Biochemist: The target is an Hsp20/alpha crystallin family protein from Flavobacterium: MTSKISLLEEENKLLKDSIKRNAENFLHSLHLIGIPHSKISKVGRNDSIAVLVHPFDIKLPEYEIYKIENNKKIKIENNNSTFFNYKFKPKSINDNRIKLVIKIPEKNKFVEINGDITIDIEN

The starting minibinder is: GEYPEPLEIILPNGTILRSNYSFSVPPSLEKPVELEIRQEGTTTRLHVYLEDGEVKFRYERLN

Structural biologist: All structures and effects here are computed predictions, with no binding measurements behind them.

Biochemist: What does Y21W+E30K do to the binder?

Structural biologist: Predicted affinity decreases sharply. Binder loop residue E30 makes backbone hydrogen bonds with target H37 and K39 and rests against S38 and K39, whereas K30 only grazes H37. A positive charge may be unwelcome beside target K39. W21 remains peripheral, but its share of the loss cannot be separated.

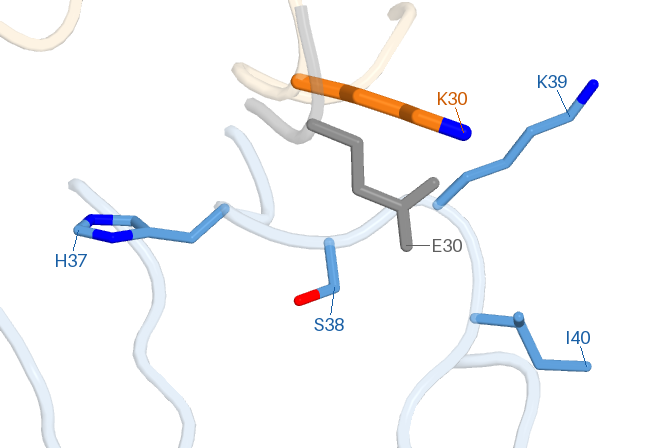
E30K near target H37, S38 and K39, with the old side chain gray, the new one orange and target residues blue. Throughout, dashed lines are the polar contacts of just the one model drawn; a bond that most other predictions lack is treated as absent in the text.

Biochemist: And S28M+L46M?

Structural biologist: Predicted affinity is far lower, and the binder has no reliable placement. In the starting design, S28 nestles against target P36, S38 and K39, hydrogen-bonding to the K39 backbone, while strand residue L46 meets target L52 and F56. Methionine may fit either site poorly.

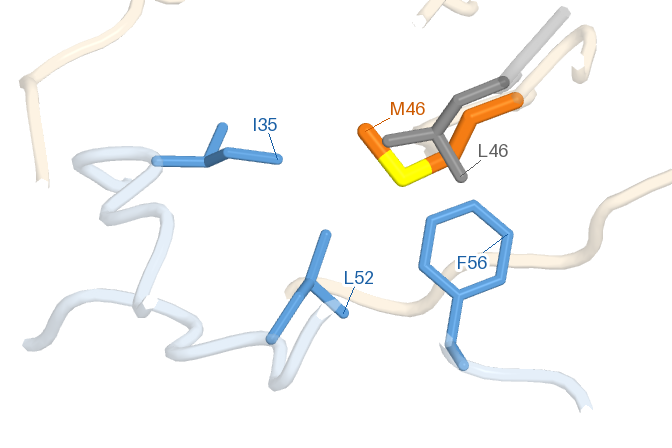
L46M with target I35, L52 and F56.

Biochemist: What about Y21M+S28I?

Structural biologist: The predicted effect is strongly negative. M21, like the tyrosine, just brushes target H31, but I28 makes no consistent contact. Neighboring binder residues L29 and E30 also lose backbone bonds to target P36 and H37, suggesting that this loop needs something small or polar at 28.

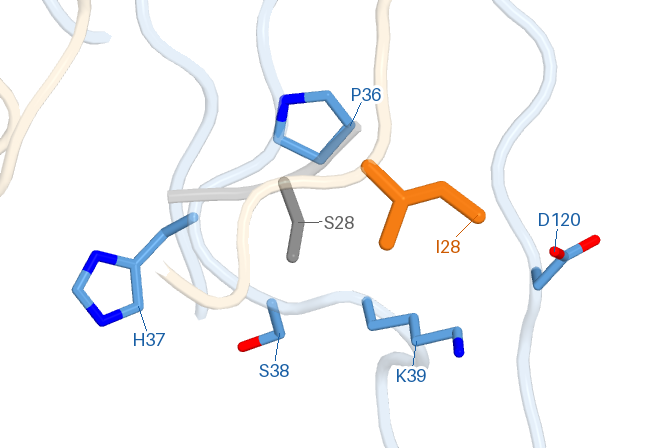
S28I with target P36, H37, S38 and K39.

Biochemist: How does F23Y+L46A fare?

Structural biologist: It is expected to reduce affinity greatly, and its binding position is uncertain. Binder F23 normally pairs its backbone with target strand residues L32 and G34. Tyrosine could keep those bonds, so the trouble may be its added hydroxyl, alanine's smaller reach toward target L52 and F56, or both.

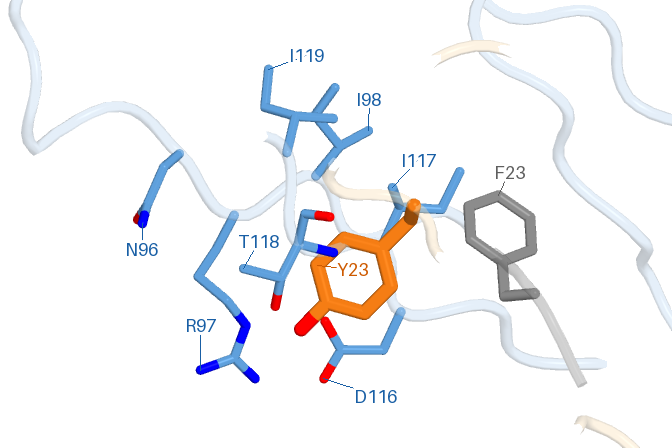
F23Y laid onto the earlier design's pose, near target I98, D116, I117 and T118.

Biochemist: What happens with F23S+T44N?

Structural biologist: Predicted affinity decreases steeply, again without a dependable arrangement. Serine removes the ring from the binder's pairing strand, and asparagine replaces a threonine that leans on target F56. Both give up nonpolar surface, a plausible cause.

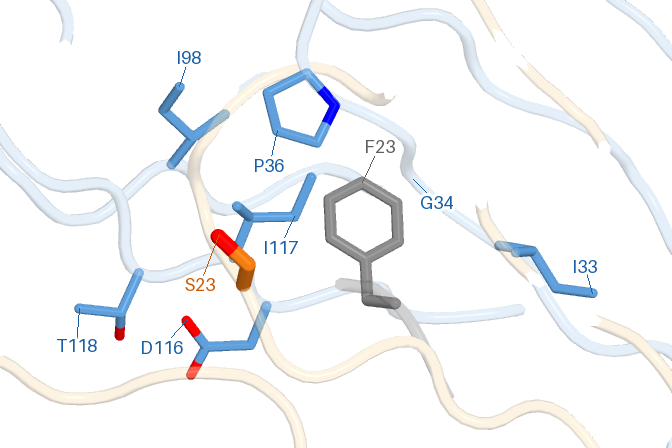
F23S laid onto the earlier design's pose, near target I33, G34, P36 and I117.

Biochemist: And Y21F+F23D?

Structural biologist: Predicted affinity is much lower, with no trustworthy complex to inspect. Binder Y21 hardly touches the target and loses only a hydroxyl. I suspect aspartate more, since a charge is costly to bury where strands pair, but it is not tested alone.

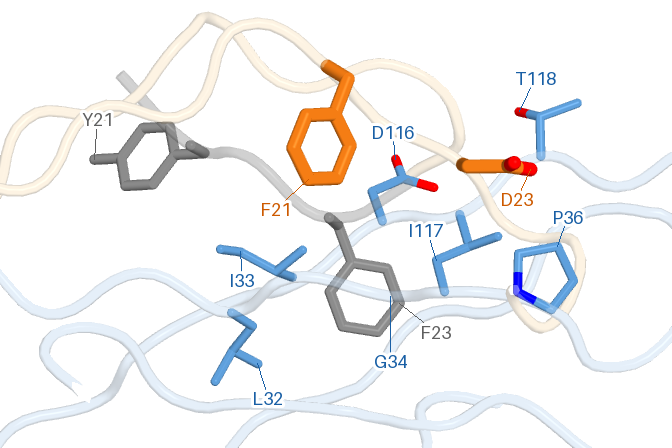
Y21F+F23D laid onto the earlier design's pose, near target L32, I33, G34 and D116.

Biochemist: What does I9R+S22T do?

Structural biologist: The predicted effect is negative. Binder I9 trades hydrophobic packing on target I33 for arginine hydrogen bonds to the backbone of target H28 and L30. Position 22 goes from faint contact to nothing steady, and binder P4, L7 and N20 lose contacts. The new bonds apparently do not compensate, so the starting design remains the current lead.

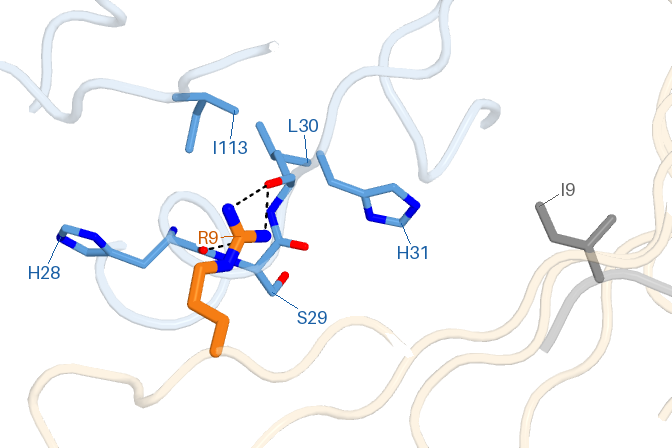
I9R near target H28, S29, L30 and H31, with the old binder laid onto the new pose.

Biochemist: What about N20R+P27R?

Structural biologist: Predicted affinity increases, and this becomes the current lead. Neither loop residue changes its contacts: R20 keeps the backbone bond to target H31, and R27 only skims I35 and P36. Instead, binder Y21 gains a backbone bond to target L32, S22 bonds to the D116 backbone, and F23 packs against I33, which binder L7 and I37 release. The pairing strand may settle better, though I cannot say which arginine is responsible.

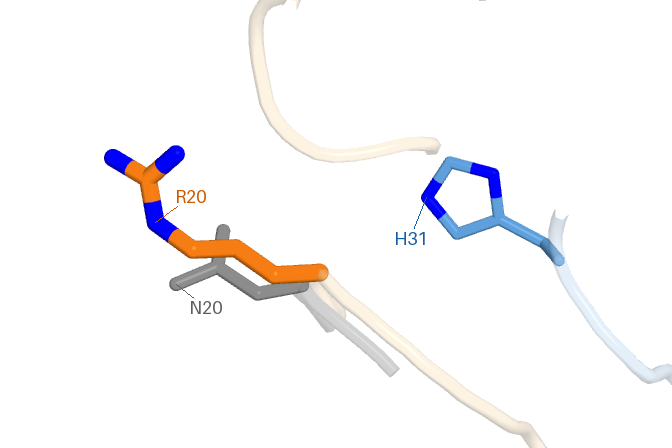
N20R beside target H31.

Biochemist: With both arginines in place, what does V55A+F57Y do?

Structural biologist: Predicted affinity is about the same, so the current lead stays. On this binder strand, A55 keeps target F83 but no longer reaches A50. Y57 retains the ring's contacts with target L52 and F83 and adds a hydrogen bond to T82. A loss and a gain may cancel.

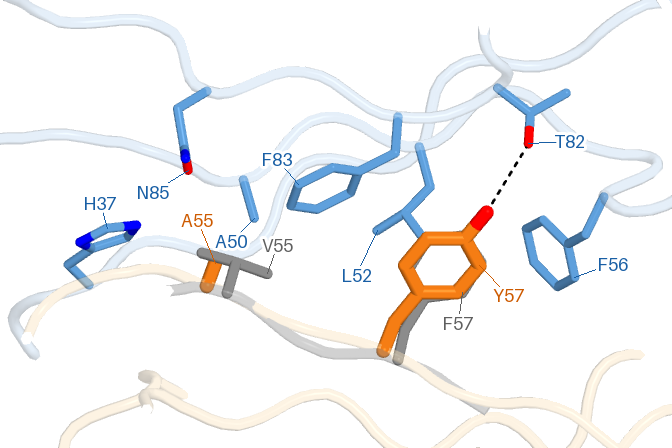
V55A+F57Y with target A50, L52, T82 and F83.

Biochemist: How about L46F+L50Q?

Structural biologist: This variant is expected to reduce affinity. F46 still meets target L52 and F56, and Q50 is as marginal at target H37 as leucine. However, binder I37 loses target F56 and binder V55 loses A50, so the larger ring may disturb nearby packing.

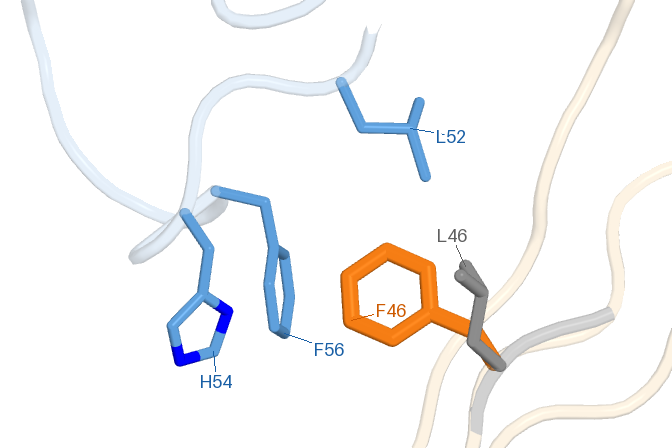
L46F with target L52, H54 and F56.

Biochemist: And L46F+L50T?

Structural biologist: Predicted affinity is far lower than the current lead's. F46 now holds target F56 but not L52, binder Y21 loses its backbone bond, and S28 and L29 lose packing on target P36 and H37. Only position 50 differs from the previous variant, so threonine appears less suitable than glutamine alongside F46. Its faint contact with target H37 does not explain why.

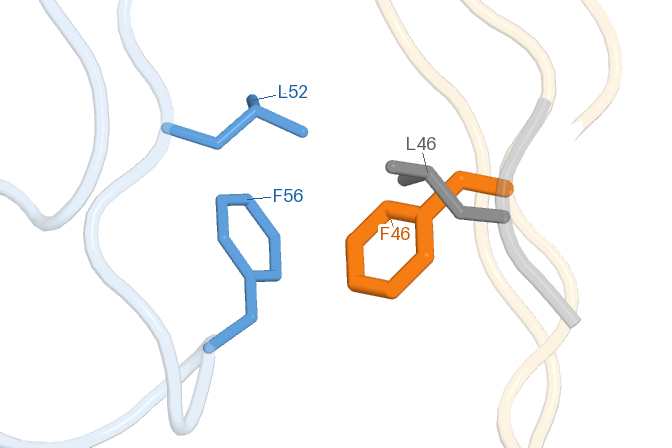
L46F with target L52 and F56.

Biochemist: What does Q39D+F57Y do?

Structural biologist: The predicted effect is positive, making this the current lead. Binder Q39 only brushes target S29, H31 and H54 in the preceding lead, whereas the shorter D39 sits against H54, where a carboxylate could suit the histidine. Y57 keeps target L52 and F83, this time without the T82 bond. Binder V25 gains packing on target G34 while S24 loses I117. Neither mutation is isolated, so both carry forward with shared credit.

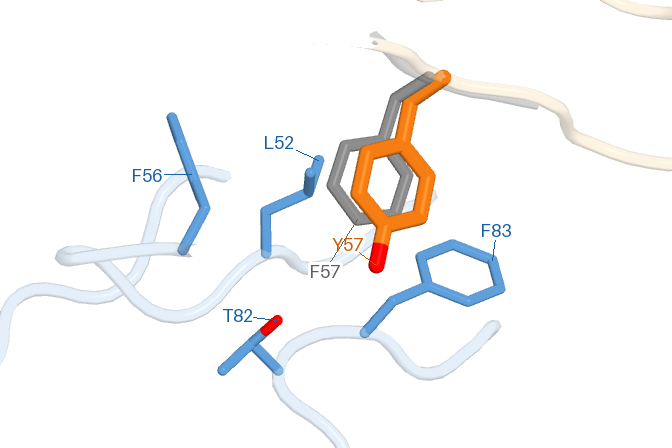
F57Y with target L52, F56, T82 and F83.

Biochemist: From there, what about R27N+Y57W?

Structural biologist: Predicted affinity is essentially unchanged, and neither mutation is kept. N27 stays at the fringe of target I35 and P36. W57 adds target F56 to its contacts with L52 and F83, while binder V33 loses target I35. There seems to be room for a larger ring, without a net benefit.

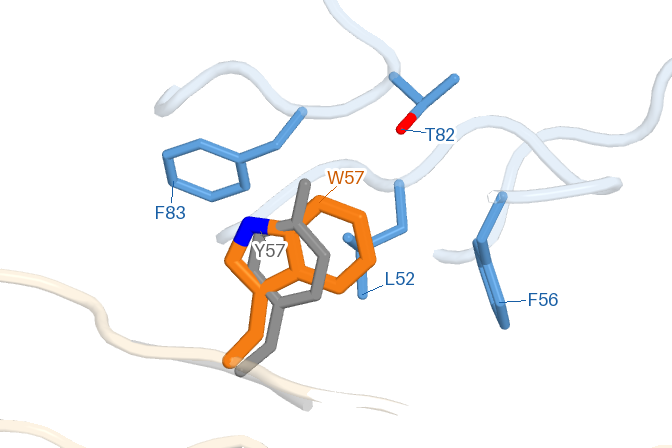
Y57W with target L52, F56, T82 and F83.

Biochemist: And S22T+Y59F?

Structural biologist: The predicted effect is neutral, so the current lead stands. T22 keeps serine's bond to the target D116 backbone, adds one to N114, and extends its packing to D116 and I117 while leaving L32. F59 rests on target F56 and D57 just as tyrosine does, suggesting that the hydroxyl is dispensable.

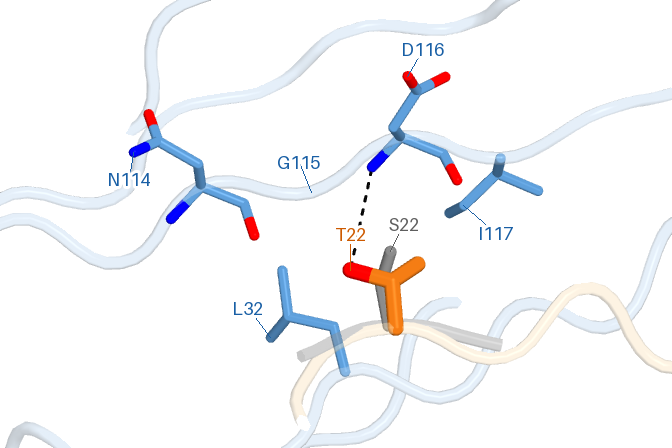
S22T with target L32, N114, G115, D116 and I117.

Biochemist: What happens with I37W+Y59M?

Structural biologist: Predicted affinity decreases substantially. Binder W37 keeps isoleucine's contacts with target H54 and F56 and adds a hydrogen bond to H54. But M59 loses target F56, as does binder T44, and binder D39 loses H54. Crowding by tryptophan, removal of the ring at 59, or both could be unsettling this patch.

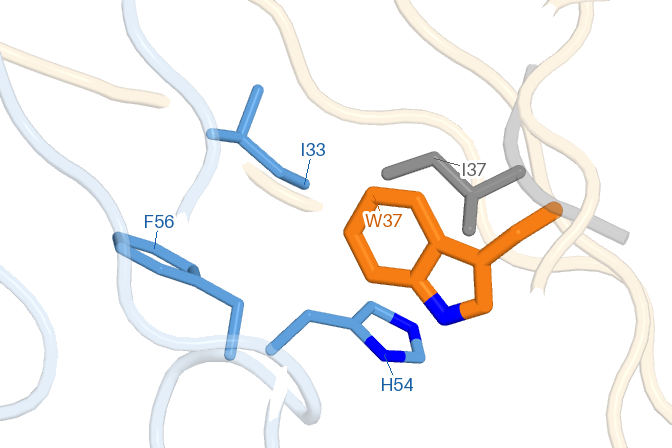
I37W with target I33, H54 and F56.

Biochemist: How does F23I+V55A fare?

Structural biologist: Predicted affinity is lower. I23 preserves the backbone bonds to target L32 and G34 but loses the ring's packing on H31 and I33. Binder Y21 loses its backbone bond, and A55 again gives up target A50. V55A is tolerated alongside F57Y earlier, which points toward the missing phenylalanine without proving it.

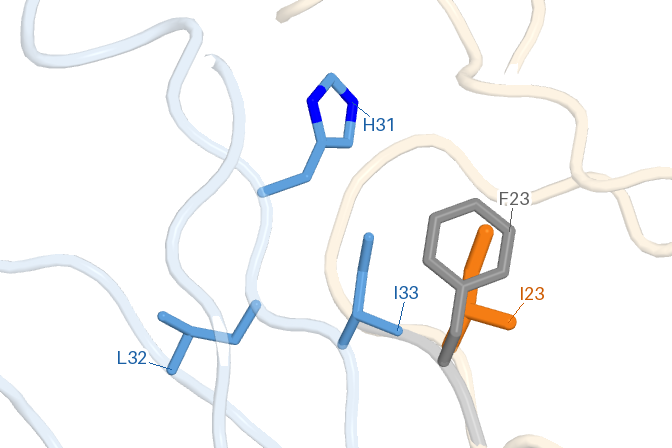
F23I with target H31, L32 and I33.

Biochemist: Which design is best overall?

Structural biologist: The one carrying N20R+P27R+Q39D+F57Y. Its predicted affinity is far higher than the starting design's, and its interface is modelled with confidence.

Its sequence is: GEYPEPLEIILPNGTILRSRYSFSVPRSLEKPVELEIRDEGTTTRLHVYLEDGEVKYRYERLN

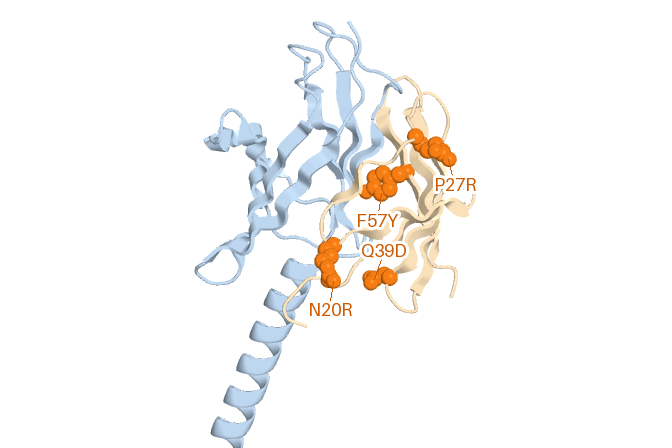
The final complex, with the target pale blue, the binder pale orange and side chains that differ from the start as orange spheres.

Biochemist: What does this target want from a binder?

Structural biologist: The predictions favor backbone pairing along target H31 to H37, supplied mainly by binder residues 20 to 30. They favor phenylalanine at binder 23, against target H31 and I33, and a loop with small S28, hydrophobic L29 and acidic E30 meeting target I35 to K39. Serine or threonine at binder 22 can bond to the target D116 backbone.

Alongside that, they favor aliphatic side chains at binder 9, 37 and 46, covering target I33, L52, H54 and F56, and aromatic rings at 57 and 59, against target L52, F83 and F56. The best design also has aspartate at 39, by target H54, and arginines at 20 and 27, though asparagine seems acceptable at 27.

The predictions disfavor variants that replace binder F23 or L46, enlarge 28 or 37, or put a positive charge at 9 or 30, with the caution that these mutations all come in pairs. Extra hydrogen bonds are not enough to raise predicted affinity when the surrounding packing and strand pairing suffer.